# An antibody Fv against a MerR regulatory protein: design review

The binder, an antibody Fv, covered a largely helical surface of a MerR regulatory protein from Actinomycetes. On one side lay a short loop between helices, offering exposed backbone and nonpolar side chains. On the other lay a helix that carried histidine, arginine and aspartate and ended in a leucine and alanines.

Target sequence: MTERTRGVFAISVAADMVAMQIQNLRVYERRGLVDPDRTAGGTRLYSPADIDRLHRIRDLLAAGLNLAGIAEVLRLEDRVRRLEGEVERLRGRRTP

Starting design: VH: QVQLVQSGAEVKKPGASVKVSCKASGYTFTNYFINWMRQAPGQGLEWMGWIDSESGDTTYADKFQGRVTFTLDTSISTAYMELSRLRSDDTAVYYCARALRGSLSNELDKWGQGTLVTVSS VL: DVVMTQSPLSLPVTLGQPASISCRSSQSLENKNGVSLLHWYLQKPGQSPQLLIYLASRRGWGVPDRFSGSGSGTDFTLKISRVEAEDVGVYYCMQGLEDPDTFGQGTKLEIK

Numbering runs sequentially along each chain, not by an antibody scheme. Binder residues are marked VH or VL, and all others are the target's. Nothing was tested at the bench, so the structures and the changes in binding are all predictions.

In the starting model, CDR-H3 ran along the target's A19–Q21 loop and reached N24, R58 and L61. CDR-L1 covered target V13, D16 and M17, while residues in and beside CDR-L2 lay against the helix from H55 to A63. Each variant was made from the incumbent, the best design up to that point, and compared with it.

## 1. VH R98N and VL V35I/Y54V

The variant combining VH R98N with VL V35I/Y54V underperformed the starting design in silico by a wide margin. VH R98 had hydrogen-bonded to the backbone of target A62, and VL V35 had rested on M17. The framework residue VL Y54 had lain against target R58 while hydrogen-bonding to D59.

The variant could not be placed reliably on the target. Asparagine lacks arginine's reach and valine lacks tyrosine's ring and hydroxyl, but the loss could not be assigned to any one mutation.

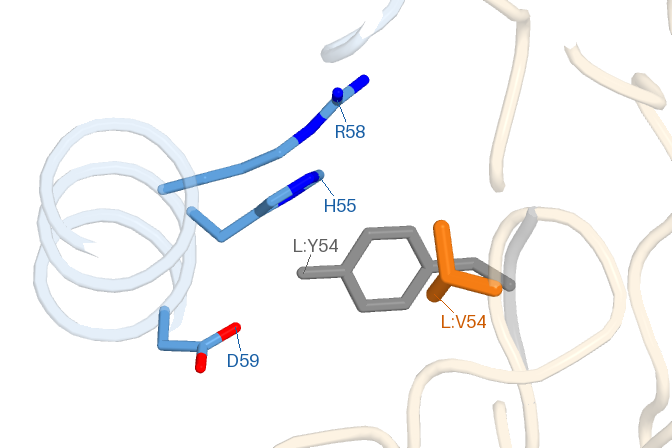
VL Y54V overlaid on the earlier design's pose, with the old side chain in gray, the new in orange, and target H55, R58 and D59 in blue. These views use one predicted model apiece and draw its polar contacts as dashes; the discussion ignores those that don't recur across predictions.

## 2. VH L104P

Computed binding fell steeply with VH L104P. This CDR-H3 leucine had nestled against target A19, M20 and Q21, its backbone hydrogen-bonded to that of A19. No dependable pose emerged with proline, which has no amide hydrogen and restricts backbone shape, and so probably disrupted the pairing as well as the leucine's packing.

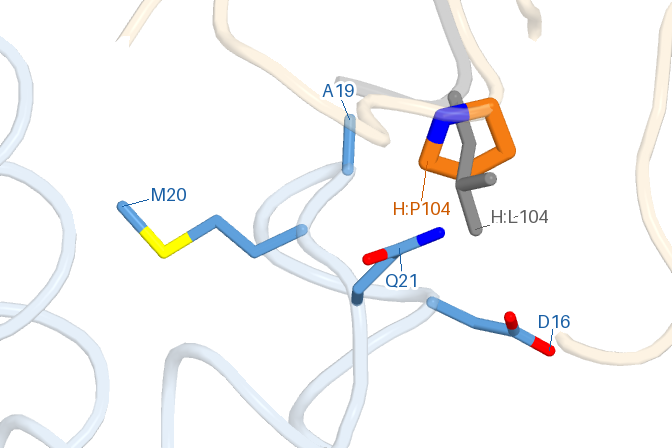
VH L104P beside target D16, A19, M20 and Q21.

## 3. VH L100I/L104F/S105L

With VH L100I/L104F/S105L, the modelled interface deteriorated badly. In the incumbent's CDR-H3, VH L100 had leaned on target L61, VH L104 had covered the A19–Q21 loop, and VH S105 had hydrogen-bonded to target R58. The new pose was too uncertain to read. Altered branching, added bulk and the missing hydroxyl were all plausible causes.

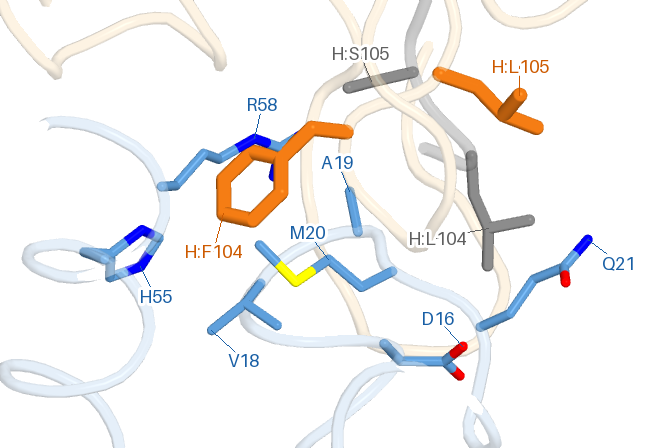
VH L104F/S105L superimposed on the earlier pose, with target D16, V18, A19, M20, Q21, H55 and R58.

## 4. VH F33Y/L100P/L104Y

VH F33Y/L100P/L104Y sent computed binding far down. VH F33, in CDR-H1, had made no consistent target contact, whereas the leucines had supplied nonpolar packing against target L61 and the A19–Q21 loop. The model settled on no clear arrangement. Proline may have bent CDR-H3, or tyrosine may have crowded the target loop, but the variant did not separate these effects.

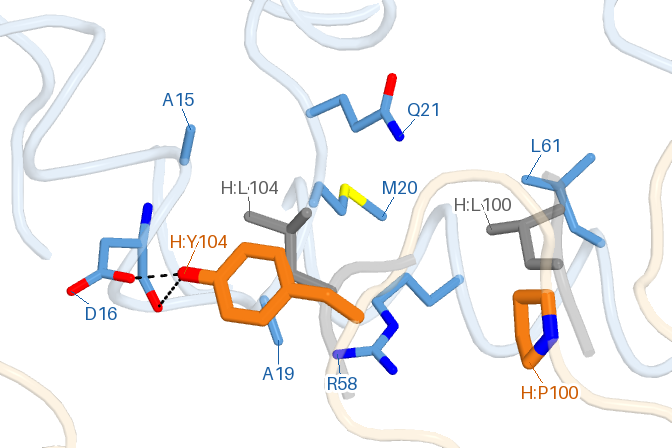
VH L100P/L104Y among target A15, D16, A19, M20, Q21, R58 and L61.

## 5. VL V35F

The single mutation VL V35F greatly underperformed in silico. The CDR-L1 valine had sat against target M17, and with phenylalanine the complex had no trustworthy pose. Aromatic rings often pair well with methionine, so the likelier difficulty was a lack of room.

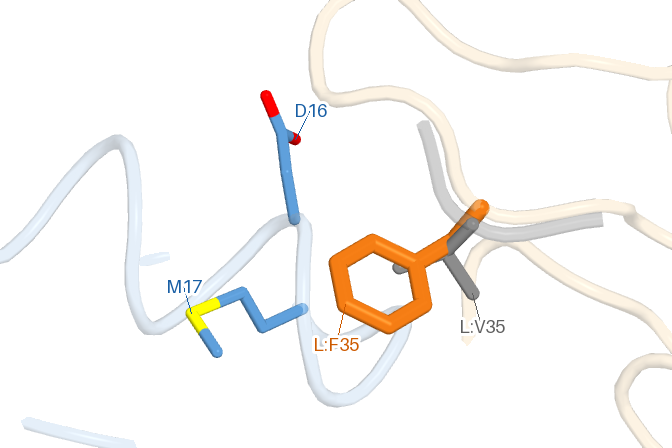
VL V35F next to target D16 and M17.

## 6. VL N33Q

Computed binding went up with VL N33Q, and this variant became the incumbent. The CDR-L1 asparagine had touched target V13 and D16 and hydrogen-bonded to D16. Glutamine gave up that bond but kept the packing and extended it to M17. Its extra methylene apparently covered the helix better, which may have outweighed a hydrogen bond that had to compete with water.

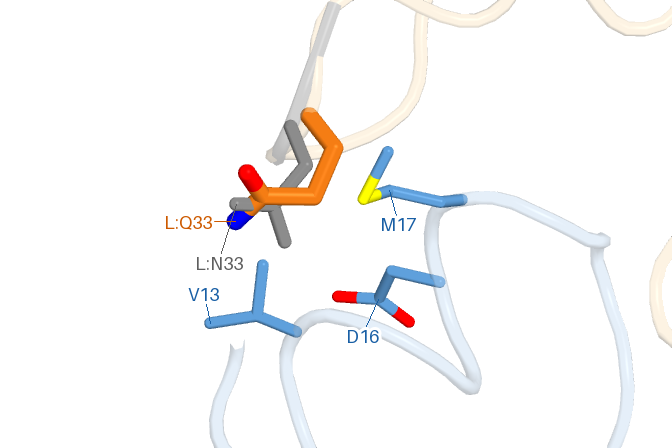
VL N33Q with target V13, D16 and M17.

## 7. VH L104T/S105V and VL Y54E

Combining VH L104T/S105V with VL Y54E made the modelled interface deteriorate sharply. VH L104 had covered the target loop, VH S105 and VL Y54 had both engaged target R58, and the tyrosine had also bonded to D59. No credible pose remained. Threonine offers less nonpolar surface, valine has no hydroxyl, and glutamate could be repelled by target D59, so any of them might have contributed.

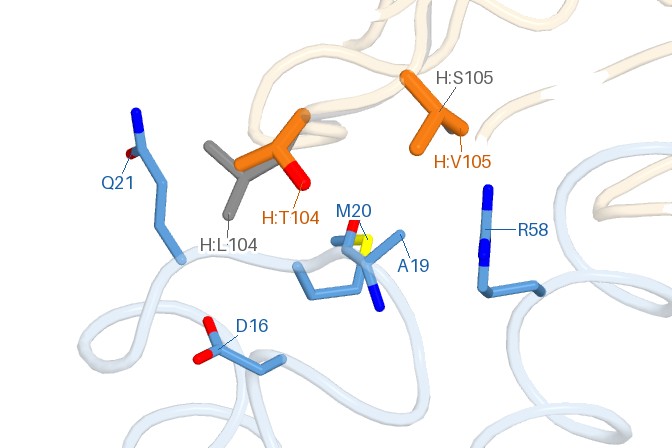
VH L104T/S105V near target D16, A19, M20, Q21 and R58.

## 8. VL D99S

VL D99S outperformed the incumbent in silico and was carried forward alongside VL N33Q. Neither aspartate nor serine at this CDR-L3 position had a lasting contact with the target, so the contacts did not explain the gain. An indirect effect of removing a negative charge was one possibility.

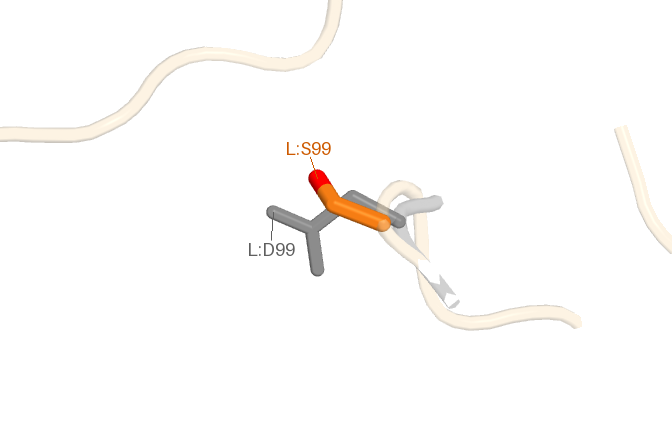
VL D99S, with no target residue near enough to draw.

## 9. VH R101L

A large drop in computed binding followed VH R101L. A backbone hydrogen bond had linked this CDR-H3 residue to target N24, whereas leucine only grazed N24. The bond from VH S105 to target R58 also disappeared. Since leucine has the same backbone groups, the arginine side chain may have helped to hold CDR-H3 in position.

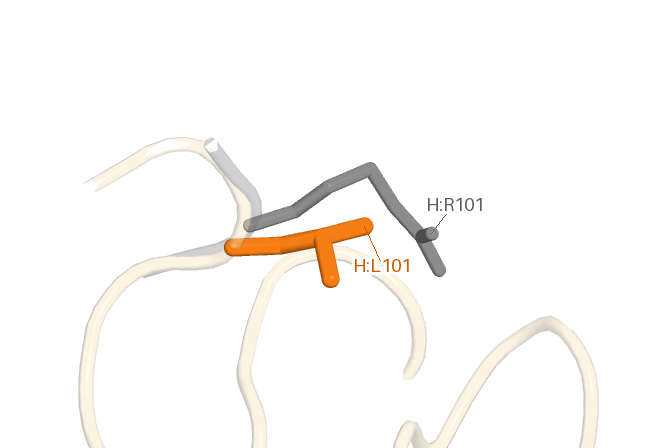
VH R101L, with no target residue within drawing range.

## 10. VH L100I/R101S and VL L37E

VH L100I/R101S together with VL L37E underperformed severely in silico. Previously VH L100 had met target L61, VH R101 had bonded to N24, and VL L37 in CDR-L1 had just brushed A19. The variant's placement was unresolved. Losing the arginine was a reasonable suspect after variant 9, although reshaping the leucine or putting a charge near nonpolar A19 could also have mattered.

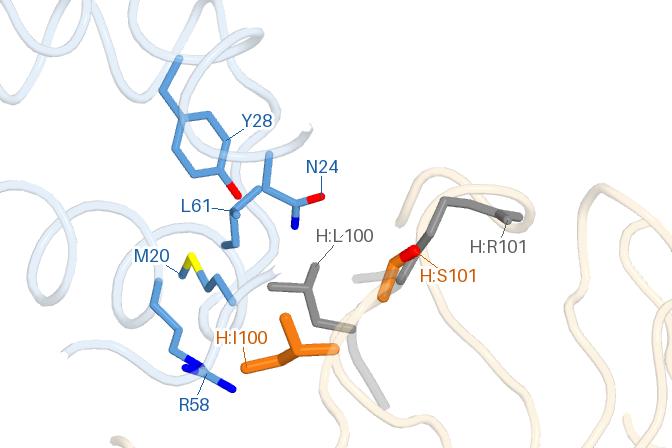
VH L100I/R101S laid over the earlier pose, with target M20, N24, Y28, R58 and L61.

## 11. VH G102M

The modelled interface deteriorated greatly on introducing VH G102M. The glycine's backbone had hydrogen-bonded to the backbone of target Q21, and with methionine no reliable complex was predicted. Glycine permits close approach and unusual backbone angles, either of which this part of CDR-H3 may have needed.

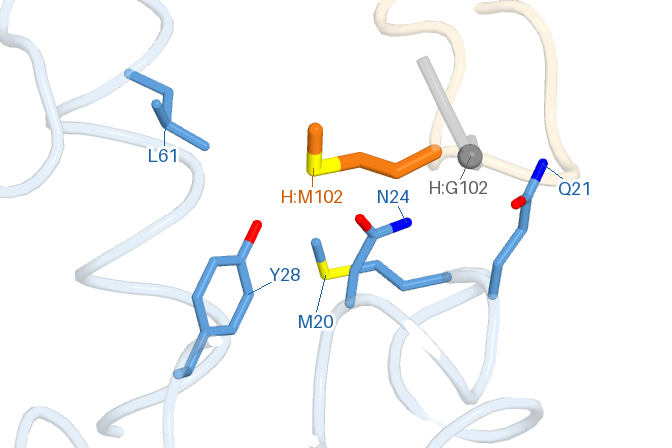
VH G102M amid target M20, Q21, N24, Y28 and L61.

## 12. VH R98F and VL L37F/R58Y

Computed binding went down heavily for VH R98F with VL L37F/R58Y. Several contacts were nevertheless added. VL F37 pressed on target A19, which leucine had hardly reached, and VL Y58 in CDR-L2 gained a hydrogen bond to H55, where the incumbent's arginine had only packed. Target R58 acquired packing from VH L100 and VH E107 and a salt bridge with VH D109.

Against that, VH F98 lost the arginine's bond to the backbone of target A62. Also gone were the hydrogen bonds from VH Y32 to the L61 backbone and from VH S103 to target R58, and the packing of VH L104 on Q21. The pattern suggested a shifted interface whose new contacts did not repay the old, though no single mutation could be blamed.

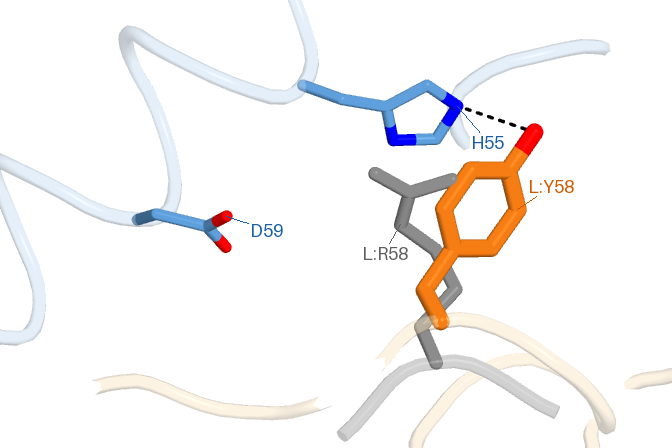
VL R58Y beside target H55 and D59.

## 13. VL Q33Y

In silico, VL Q33Y underperformed the incumbent by a long way. Tyrosine still lay against target V13 and D16 but lost glutamine's contact with M17. This fitted the idea from variant 6 that reaching M17 mattered, and the rigid ring may also have been harder to accommodate than a flexible chain.

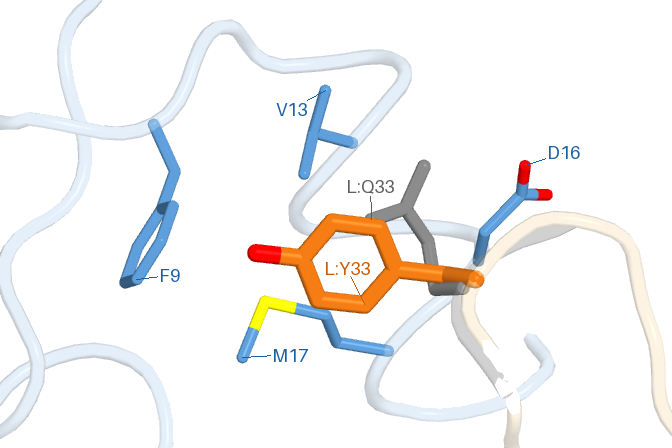
VL Q33Y with target F9, V13, D16 and M17.

## 14. VH S53A/E54Q and VL E30Q

VH S53A/E54Q with VL E30Q left computed binding about level, and the incumbent stayed. These positions, in CDR-H2 and CDR-L1 respectively, had no persistent target contact before or after. Removing negative charge outside the interface therefore did not appear to be a general route to improvement.

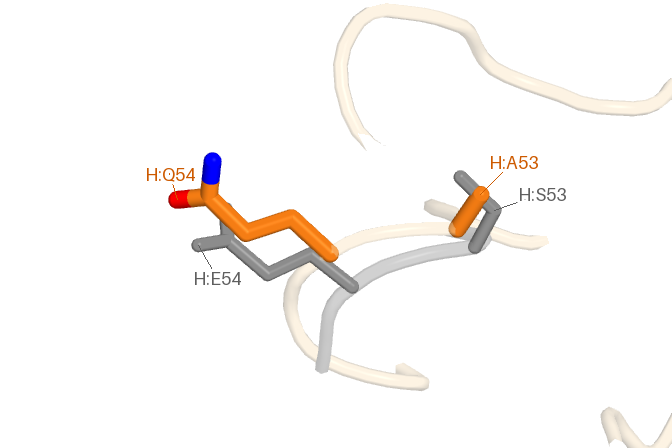
VH S53A/E54Q, with no target residue close enough to show.

## 15. VH D109I

The modelled interface deteriorated with VH D109I. The aspartate, near the end of CDR-H3, had only skimmed target A62, while isoleucine packed against it. That closer contact did not account for the decline. Aspartate here often supports the base of CDR-H3 in antibodies, and losing such support may have cost more than the packing returned.

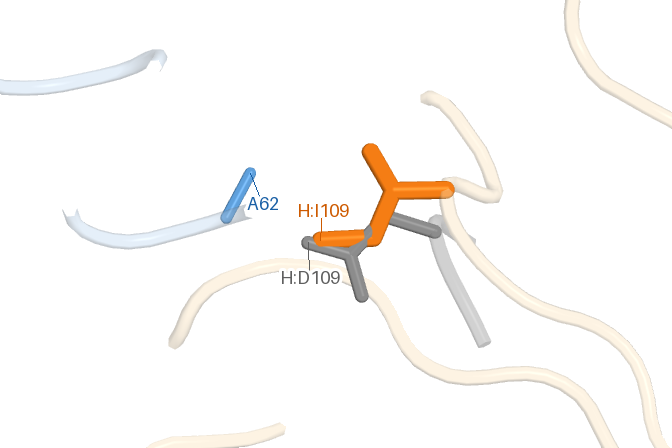
VH D109I next to target A62.

## 16. VH F33N/S53A/E54Q

With VH F33N/S53A/E54Q the modelled interface improved, and all three mutations passed into the incumbent. None of these positions held a stable target contact before or after, but neighbouring VH Y32 gained a hydrogen bond to the backbone of target A62.

VH S53A/E54Q had also appeared in the neutral variant 14, which hinted that VH F33N let CDR-H1 settle differently. However, that variant also carried VL E30Q, and VH F33N was never tried alone, so the gain belonged to the set.

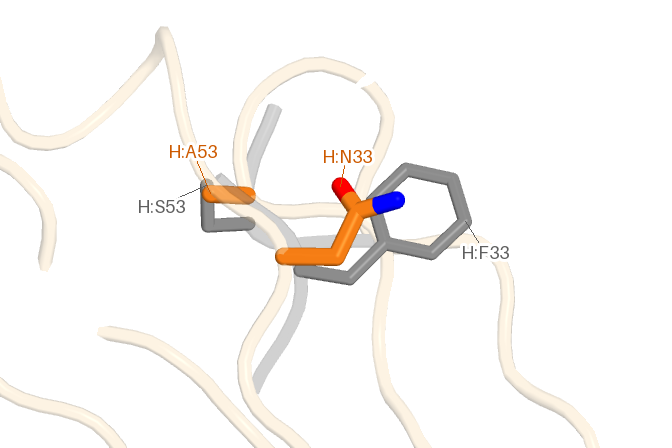
VH F33N/S53A, with no target residue lying near enough to include.

## 17. VH L100F/E107A and VL V35I

Computed binding dropped far below the incumbent's with VH L100F/E107A and VL V35I. VH E107 had formed a salt bridge with target R58, while VH L100 and VL V35 had fitted against L61 and M17 respectively. The prediction gave no convincing pose. Alanine cannot keep the salt bridge and both other mutations added bulk, so lost charge pairing, crowding or both could have been responsible.

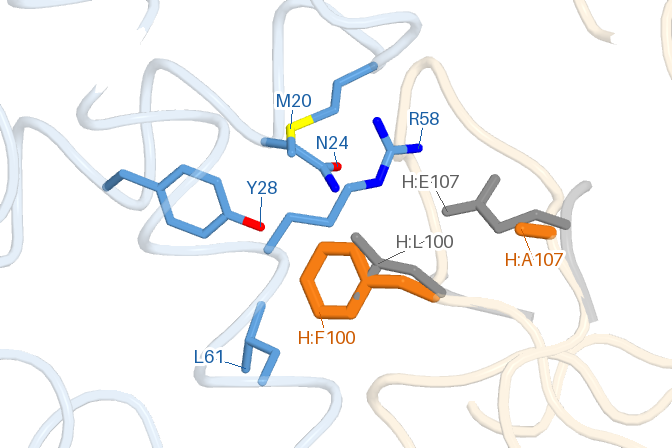
VH L100F/E107A placed on the earlier pose, with target M20, N24, Y28, R58 and L61.

## 18. VH S105K

VH S105K underperformed drastically in silico. By this stage the serine made only glancing contact with target A19 and R58, yet lysine left the Fv without a well-defined position. A long, positive side chain beside target R58 probably brought both crowding and repulsion.

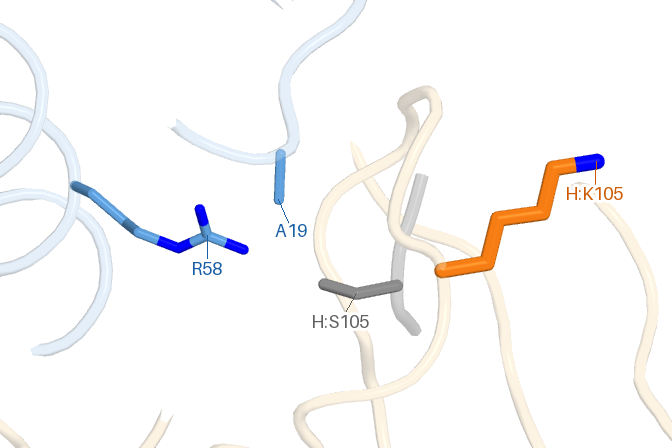
VH S105K near target A19 and R58.

## The final design

Variant 16 was the best overall and far outperformed the starting design in silico. It carried VH F33N/S53A/E54Q and VL N33Q/D99S.

Final sequences: VH: QVQLVQSGAEVKKPGASVKVSCKASGYTFTNYNINWMRQAPGQGLEWMGWIDAQSGDTTYADKFQGRVTFTLDTSISTAYMELSRLRSDDTAVYYCARALRGSLSNELDKWGQGTLVTVSS VL: DVVMTQSPLSLPVTLGQPASISCRSSQSLENKQGVSLLHWYLQKPGQSPQLLIYLASRRGWGVPDRFSGSGSGTDFTLKISRVEAEDVGVYYCMQGLESPDTFGQGTKLEIK

Its interface was predicted with confidence and kept most of the starting contacts. Of the mutated residues, only VL Q33 lay consistently against the target.

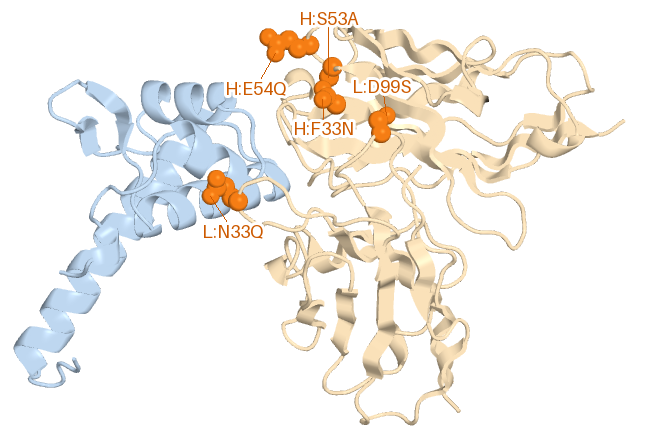
The whole final complex, with the target in pale blue, the binder in pale orange, and side chains that differ from the start as orange spheres.

## What this target wants from a binder

The predictions favored a CDR-H3 that paired backbone to backbone with the target's A19–Q21 loop, using glycine at VH 102 and leucine at VH 104. Alongside these they favored arginine at VH 101 by target N24, and retained leucine at VH 100 against L61. Target R58 was met by a hydroxyl at VH 103, a carboxylate at VH 107 and a tyrosine at VL 54, with a small serine nearby at VH 105. The backbone of target L61 and A62 took hydrogen bonds from VH Y32 and VH R98. Evidence for VH 98, 100 and 107 and VL 54 came only from combined mutations, and VH 32 and 103 were never varied.

Over target V13, D16 and M17, the predictions favored flexible glutamine at VL 33 and compact valine at VL 35. They disfavored the aromatic rings tried at those positions, as well as proline at VH 104, methionine at VH 102, leucine at VH 101, lysine at VH 105 and isoleucine at VH 109. Added contacts alone were a poor guide. Computed binding rose when CDR-H3 was left intact, through a modest extension in CDR-L1 and some mutations outside the contact surface.